Researcher: How does a small helical protein grip a patch of exposed hydrocarbon, edged with charges, without stranding polar groups away from water? That is the problem posed by this site on a response regulator transcription factor from Chitinophaga.

The target sequence: MKRILVIEDDLLMIHVVELIIQKEGHHADLAYNGKEAAMLLGTYDYDLVIADLKLPFPYLDDLSAQLRNQRARRPMPVILVLPAYFVMDSISSWFGMEAEEIIIRPFSPVELTSKIQALLN

The starting minibinder: MKEYKKKLLELKEKAEEYKKEGEELKEKYGFDDVEILDFIQNVTVLIYHIDWVYNGDEIDEENLKKIQELVESFKEKLIALKEKKEREA

In silico complex, binder last:
């Protein structure tokens, strides 16, 4: 059993991701925005973060700082979920955030499951 | 179980219709319109999810109800998107 932070505010994506995590036998905490995510990262230790980034993304600097703090203490991979029209260089240059995996919408549940399995096993 | 699978197929057909209408909007208003592209990408995720539930062991009344609500939500999003693009044209 692993603890996964899901940063998402869209009802479809929440349903998809939570059902996959549940089927894999893990626990999901949900954050609707970067502020809630930063608070949860300050409260709990996570084994994986799944973040759906939509520009502009409020509180991304605070979120990035919390992610770096936890990753400095223990392994915590990150999956970024991005739309197909998204410019990747913008994210890298703005936040200095590194993600172990990137998944582009539209994606299948099988694709997301495979990435979760690879990062947690 | 057969009844849940029949309902899932009906919901998939509706979502595919909404996706087709989104593709028509893309051709009419521009291939680089972010709002239209976002709609198409998200309804495509919904279609993949319905297929996954249909072919898996996550088919139950609760998940069917959530998918049903999501499909109705996409109908409302499509109507709103059409209205918005017509006003901007």
């Amino acid at each position: 059993m692993k603890r996964i932070l899901v940063i998402e505010d869209d009802l479809l994506m929440i349903h998809v991701v939570e059902l996959i995590i549940q089927k894999e036998g893990h626990h999901a905490d949900l954050a609707y925005n970067g502020k809630e995510a930063a608070m949860l990262l300050g409260t709990y230790d996570y084994d994986l973060v799944i973040a759906d980034l939509k520009l502009p993304f409020p509180y991304l600097d605070d979120l990035s700082a919390q992610l770096r703090n936890q990753r400095a203490r223990r392994p915590m991979p990150v999956i970024l979920v991005l739309p197909a029209y998204f410019v990747m260089d913008s994210i890298s240059s703005w936040f200095g955030m590194e993600a172990e995996e990137i998944i582009i919408r539209p994606f299948s549940p099988v694709e997301l499951t495979s990435k979760i399995q690879a990062l947690l096993n | 179980m057969k009844e849940y699978k029949k309902k899932l197929l009906e919901l998939k057909e509706k979502a595919e219709e909404y996706k087709k209408e989104g593709e028509e909007l893309k051709e009419k208003y521009g291939f680089d319109d972010v709002e239209i592209l976002d709609f198409i990408q998200n309804v495509t995720v919904l279609i993949y999810h319905i297929d996954w539930v249909y072919n898996g062991d996550e088919i139950d009344e609760e998940n069917l109800k959530k998918i049903q609500e999501l499909v109705e939500s996409f109908k409302e999003k499509l109507i709103a998107l059409k209205e918005k693009k017509e006003r901007e044209a």

Modeller: All structures and binding outcomes here are computed, not measured. The binder's second helix runs from the target's Y85, past P106, to V16 and L19, while its third helix covers the target's L12.

Researcher: Does the first trial, V34K+L46I+Y48K, make this a better binder?

Modeller: Yes, the prediction is that it does. The binder's K34, like the valine, rests on the target's Y85, and I46 moves from the target's L12 to M13. K48 keeps the target's S108 but gives up the tyrosine's contact with P106 and F107, while the binder's Q41 gains the target's P83 and A84. No single replacement can take the credit, and all carry forward into the best design so far.

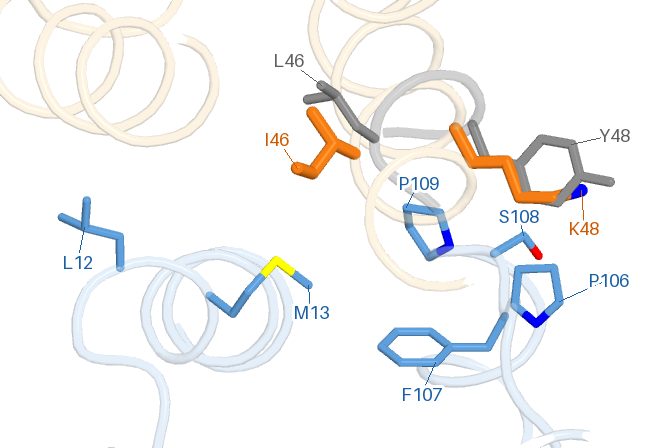
Y48K and L46I near the target's L12, M13 and S108, with old side chains gray, new ones orange and target residues blue. Each close-up shows one of several predicted models, with close polar atoms joined by dashes; some don't hold up in repeat predictions, and the text doesn't count them.

Researcher: After K34Q+K48Q+N63D+L70A, does it bind more or less avidly?

Modeller: Far less avidly, the modelling suggests. The glutamines add hydrogen bonds to the target's Y85 and S108 backbone, but A70 no longer reaches the target's M13. The new bonds may not repay the lost nonpolar burial.

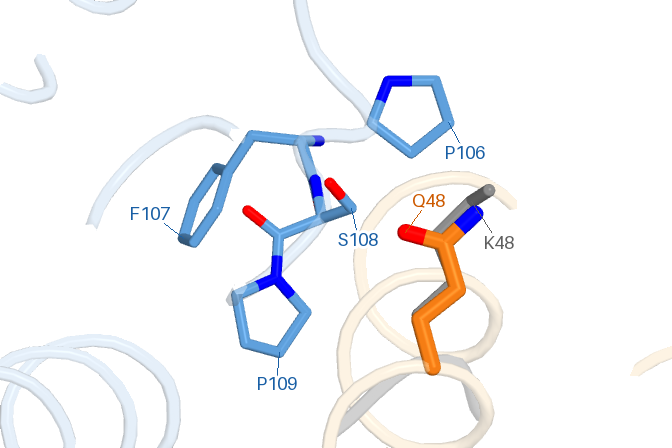
K48Q beside the target's P106, F107, S108 and P109.

Researcher: How's binding affected by K48A+V53A+L70D?

Modeller: Very negatively in the prediction, with no reliable placement of the binder. Its L70 lies against the target's L12 and M13, where a carboxylate would probably be costly to bury.

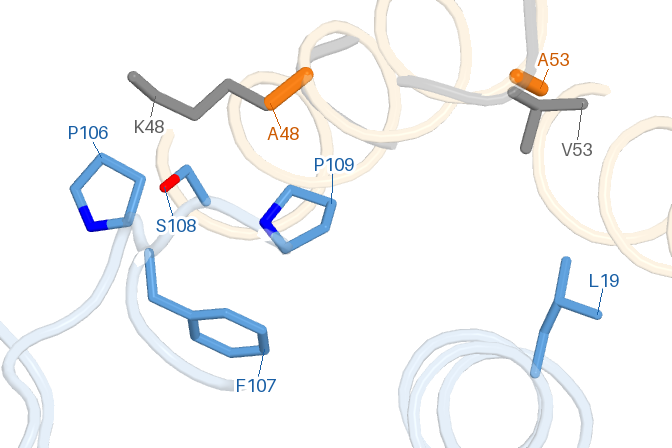
K48A and V53A, laid onto the earlier pose, near the target's L19 and S108.

Researcher: Does V45R+H49T+N63L+L70I strengthen binding?

Modeller: No, predicted binding gets much weaker, and the pose is uncertain. The binder's V45 nestles among the target's M13, P106 and F107, plausibly too tight and oily a spot for arginine.

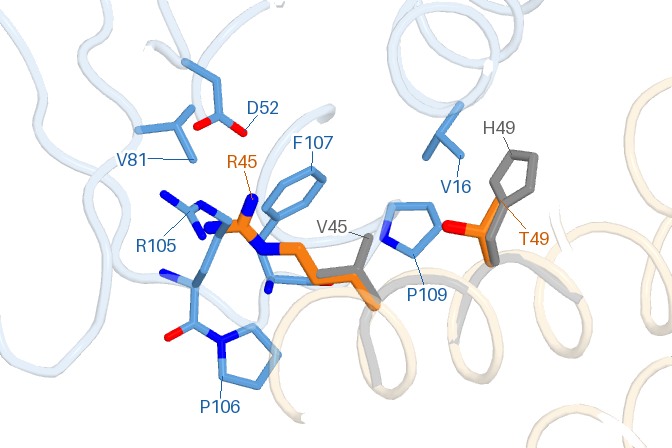
V45R and H49T, laid onto the earlier pose, near the target's V16, P106 and F107.

Researcher: Is binding better after L37S+K48Y+D57E, or not?

Modeller: Not better; it is predicted to be about unchanged. The binder's S37 still touches the target's Y85, Y48 regains the target's P106 and F107, and the backbone of E57 hydrogen-bonds to the target's K23. Extra contact need not bring a gain.

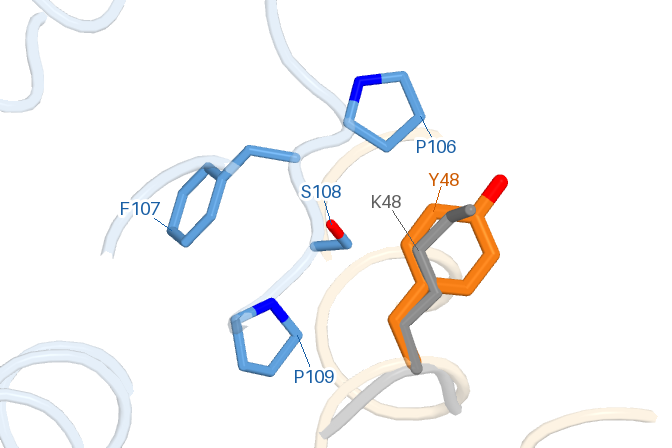
K48Y beside the target's P106, F107 and S108.

Researcher: Does I46V+E69G+S73N+K77W make it a better binder?

Modeller: No, a far worse one by prediction, with no dependable pose. Tryptophan cannot keep the salt bridge between the binder's K77 and the target's D10, and glycine may loosen the third helix.

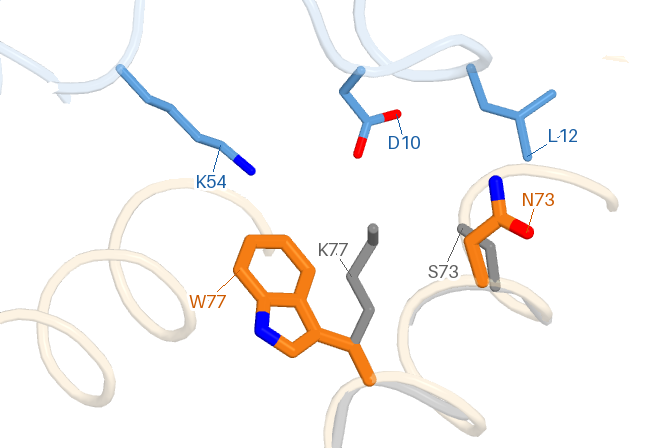
K77W and S73N, laid onto the earlier pose, near the target's D10 and L12.

Researcher: After Q41E+H49Y+W52Y+L70F, is binding more or less avid?

Modeller: Less avid, as modelled. The binder's E41 gains a salt bridge to the target's R105, and Y49 reaches the target's I20. But Y52 loses the target's L19 and I20, and F70 leaves the target's L12 and M13 for H15, V16 and L19. Those shifts may outweigh the new charge pair.

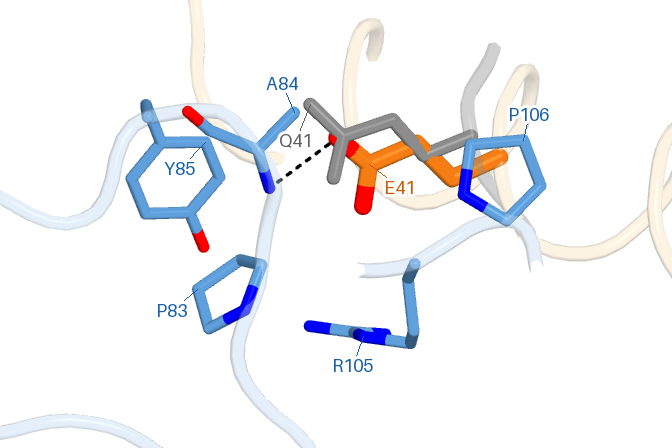
Q41E near the target's A84, R105 and P106.

Researcher: How's binding affected by N42T+I59V+E69D+L70A?

Modeller: It is predicted to suffer badly. The binder's T42 still meets the target's M13, but A70 loses it, and D69 slips off the target's L12. Shorter side chains seem to leave this nonpolar patch underfilled.

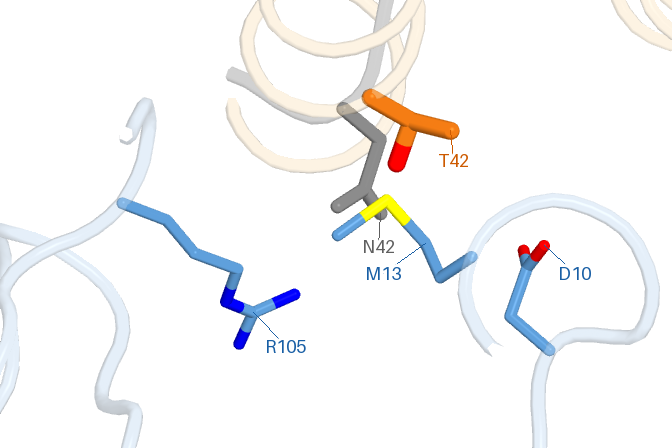
N42T beside the target's D10, M13 and R105.

Researcher: Does N42I+V45F+I46F strengthen binding?

Modeller: No, computed binding gets far weaker. The binder's F45 spreads to the target's V16, I20 and P109, but the binder shifts, and its K34, L37 and D38 lose contacts with the target's Y85. The added bulk may lever it out of place.

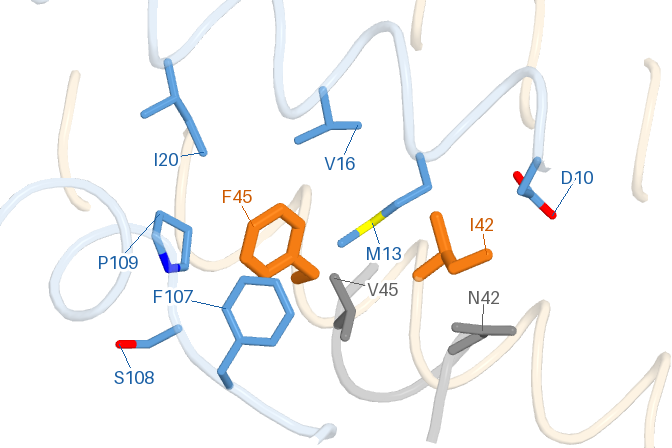
V45F and N42I near the target's D10, M13, V16 and F107.

Researcher: Is binding better after K34R+D38E+Q41K+E69Y, or not?

Modeller: Not. It's predicted to be far worse, and no convincing pose emerges. The binder's Q41 sits against the target's R105, which could repel a lysine, and lengthening D38 might disturb its hydrogen bond to the target's Y85.

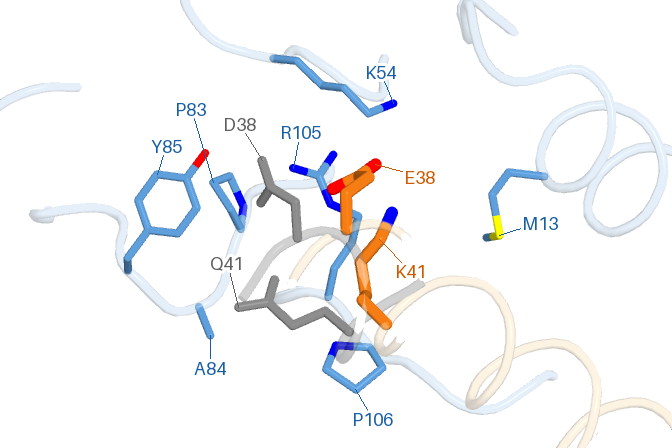
Q41K and D38E near the target's K54, Y85 and R105.

Researcher: Does K34I+V45T+K48Y+H49N make it a better binder?

Modeller: No, the modelled binder is much worse. Its T45 hydrogen-bonds to the backbone of the target's F107 but loses P106, and N49 loses the target's L19. Polar groups probably suit this nonpolar centre poorly.

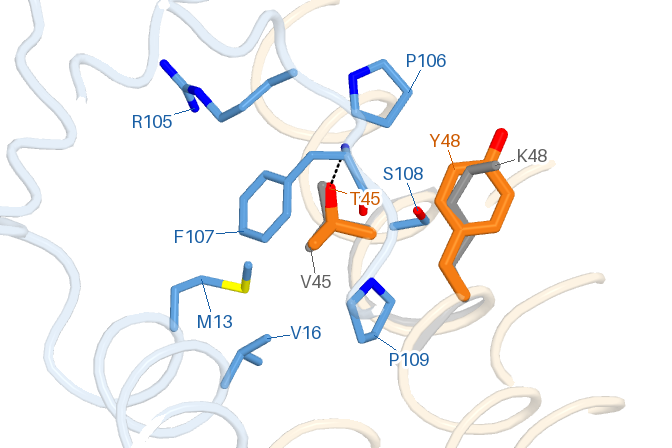
V45T and K48Y near the target's M13, P106 and F107.

Researcher: After K34F+I46L+L70Q+K77F, does it bind more or less avidly?

Modeller: Much less avidly, by prediction, and its position is unclear. The binder's Q70 would bring an amide to the target's L12 and M13, and F77 cannot pair with the target's D10. Either could contribute.

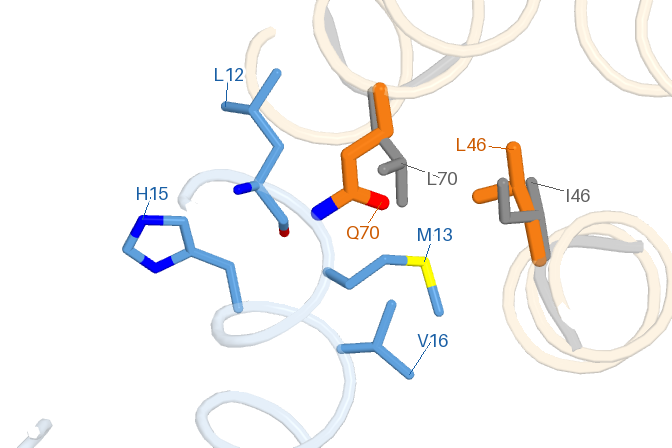
L70Q and I46L, laid onto the earlier pose, near the target's L12, M13 and V16.

Researcher: How's binding affected by Q41E+I46F+H49Y+F74Y?

Modeller: Positively, in the prediction, so this becomes the best design so far. The binder's E41 keeps its hydrogen bond to the target's A84 backbone and adds a salt bridge to R105. F46 and Y74 move from the target's M13 to V16 and L12 respectively, while Y49 extends to the target's I20. Q41E, H49Y and I46F all appear in earlier, poorer variants, so their company evidently matters; here the binder retains V45, W52 and L70.

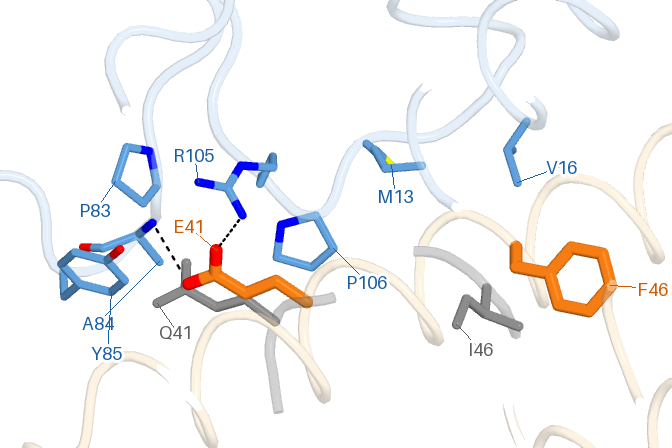
Q41E and I46F near the target's V16, A84 and R105.

Researcher: Does E41F+W52D+N63M strengthen binding?

Modeller: No, predicted binding stays about the same. The binder's F41 trades its polar bonds for broader packing that includes the target's Y85. D52 gives up most of the tryptophan's contacts but forms a salt bridge with the target's K23. Gains and losses may cancel.

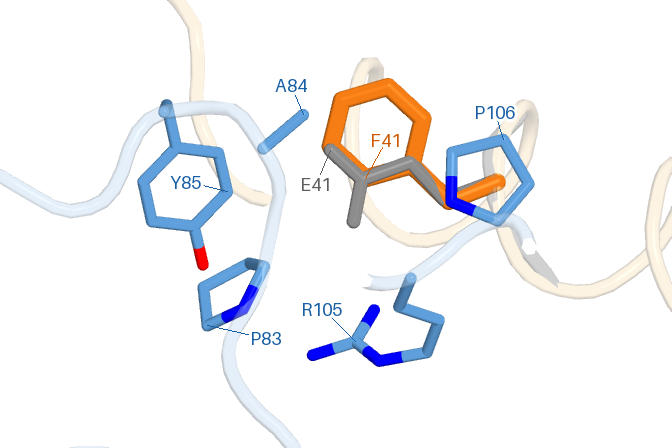
E41F near the target's P83, Y85 and R105.

Researcher: Is binding better after T44Y+V45I+W52M+Y74I, or not?

Modeller: Not better; essentially unchanged as computed. The binder's I45 keeps the valine's contacts and adds the target's P109, while M52 touches only the target's P109 and V110. Modest nonpolar growth at binder position 45 seems tolerable.

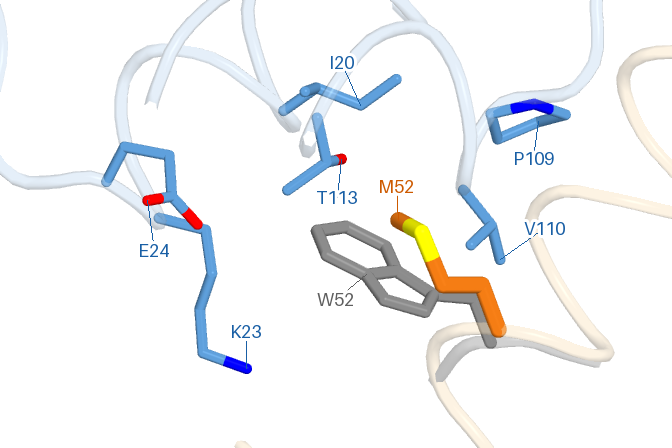
W52M near the target's K23, P109 and V110.

Researcher: Does L37G+Y74W+K77R make it a better binder?

Modeller: No, it's predicted to be about the same. The binder's G37 lets go of the target's Y85, but W74 still covers the target's L12, and R77 preserves the salt bridge to the target's D10.

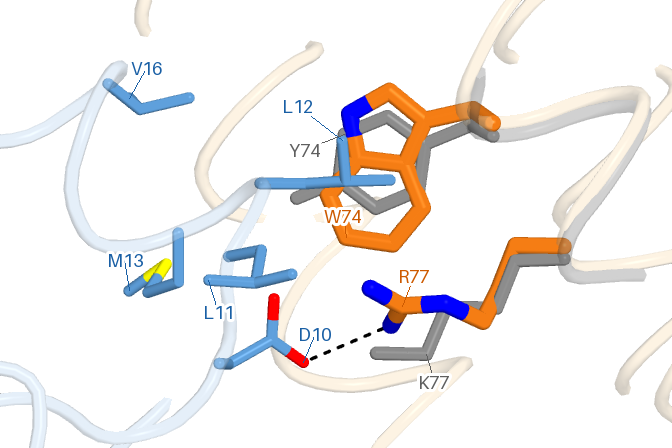
K77R and Y74W near the target's D10 and L12.

Researcher: After K34M+L70Q+S73T+K77E, is binding more or less avid?

Modeller: Far less avid, according to the prediction. The binder's Q70 swaps packing on the target's L12 for a hydrogen bond to its backbone. E77 loses the salt bridge and likely repels the target's D10.

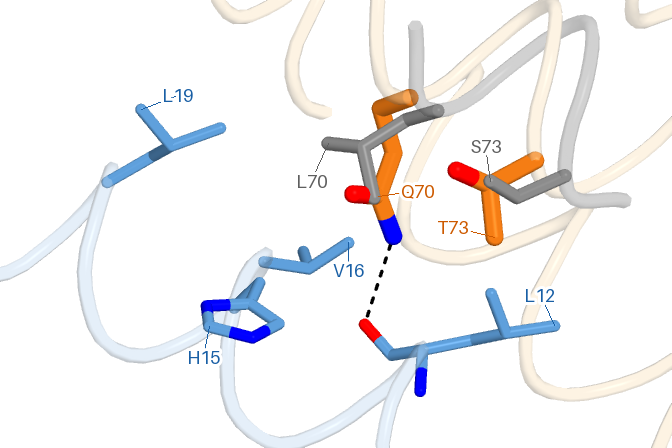
L70Q and S73T near the target's L12 and H15.

Researcher: How's binding affected by L37M+F46A+D57P?

Modeller: The predicted effect is strongly negative. The binder's M37 still lies on the target's Y85, but A46 cannot reach the target's V16, perhaps leaving a gap. Proline could also strain the binder's loop.

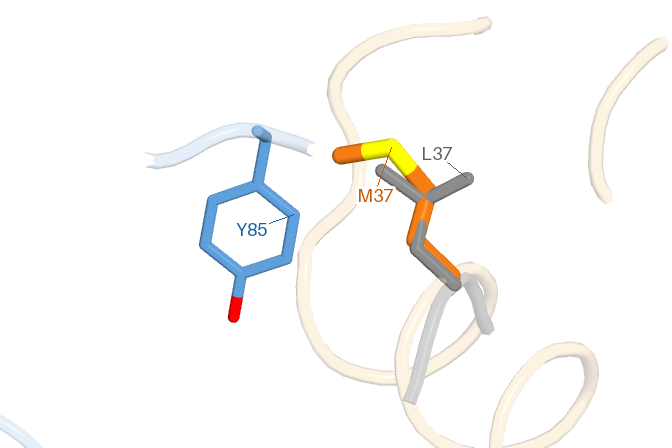
L37M beside the target's Y85.

Researcher: Which design is best overall?

Modeller: The one from Q41E+I46F+H49Y+F74Y, which also carries V34K and Y48K. It is predicted to bind better than the start, with a confidently modelled interface.

Its sequence: MKEYKKKLLELKEKAEEYKKEGEELKEKYGFDDKEILDFIENVTVFIKYIDWVYNGDEIDEENLKKIQELVESYKEKLIALKEKKEREA

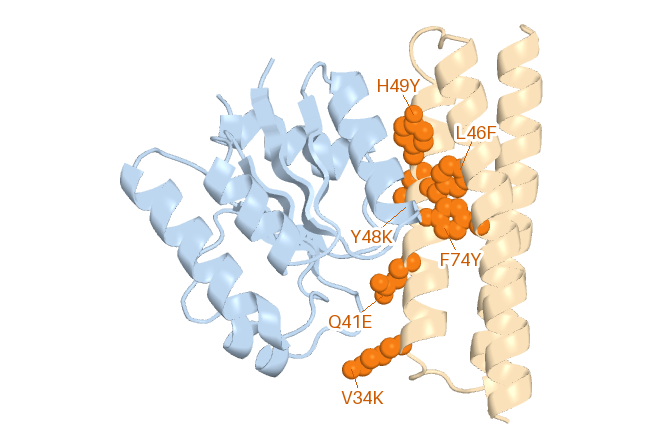
The final complex, with the target pale blue, the binder pale orange and side chains that differ from the start as orange spheres.

Researcher: What does this target want from a binder?

Modeller: Replacements come in groups, so these are inferences. The predictions favor a closely fitted nonpolar centre: valine or isoleucine at binder position 45 against the target's M13, P106 and F107, and aromatics at 46 and 49 over the target's V16 and, for 49, L19 and I20. They favor leucine at binder position 70 on the target's L12, since every variant replacing it fares worse.

Around that centre, they favor a positive charge at binder position 77 for the target's D10, and keeping the binder's D38 and N42, which form polar bonds with the target's K54, Y85, R105 and D10. Glutamate at binder position 41 complements the target's R105, though phenylalanine can also serve. Binder positions 37, 48, 52 and 74 look more forgiving. The predictions argue against polar or very bulky side chains at binder position 45, a tiny one at 46, small or polar ones at 70, and charges that match their neighbours on the target.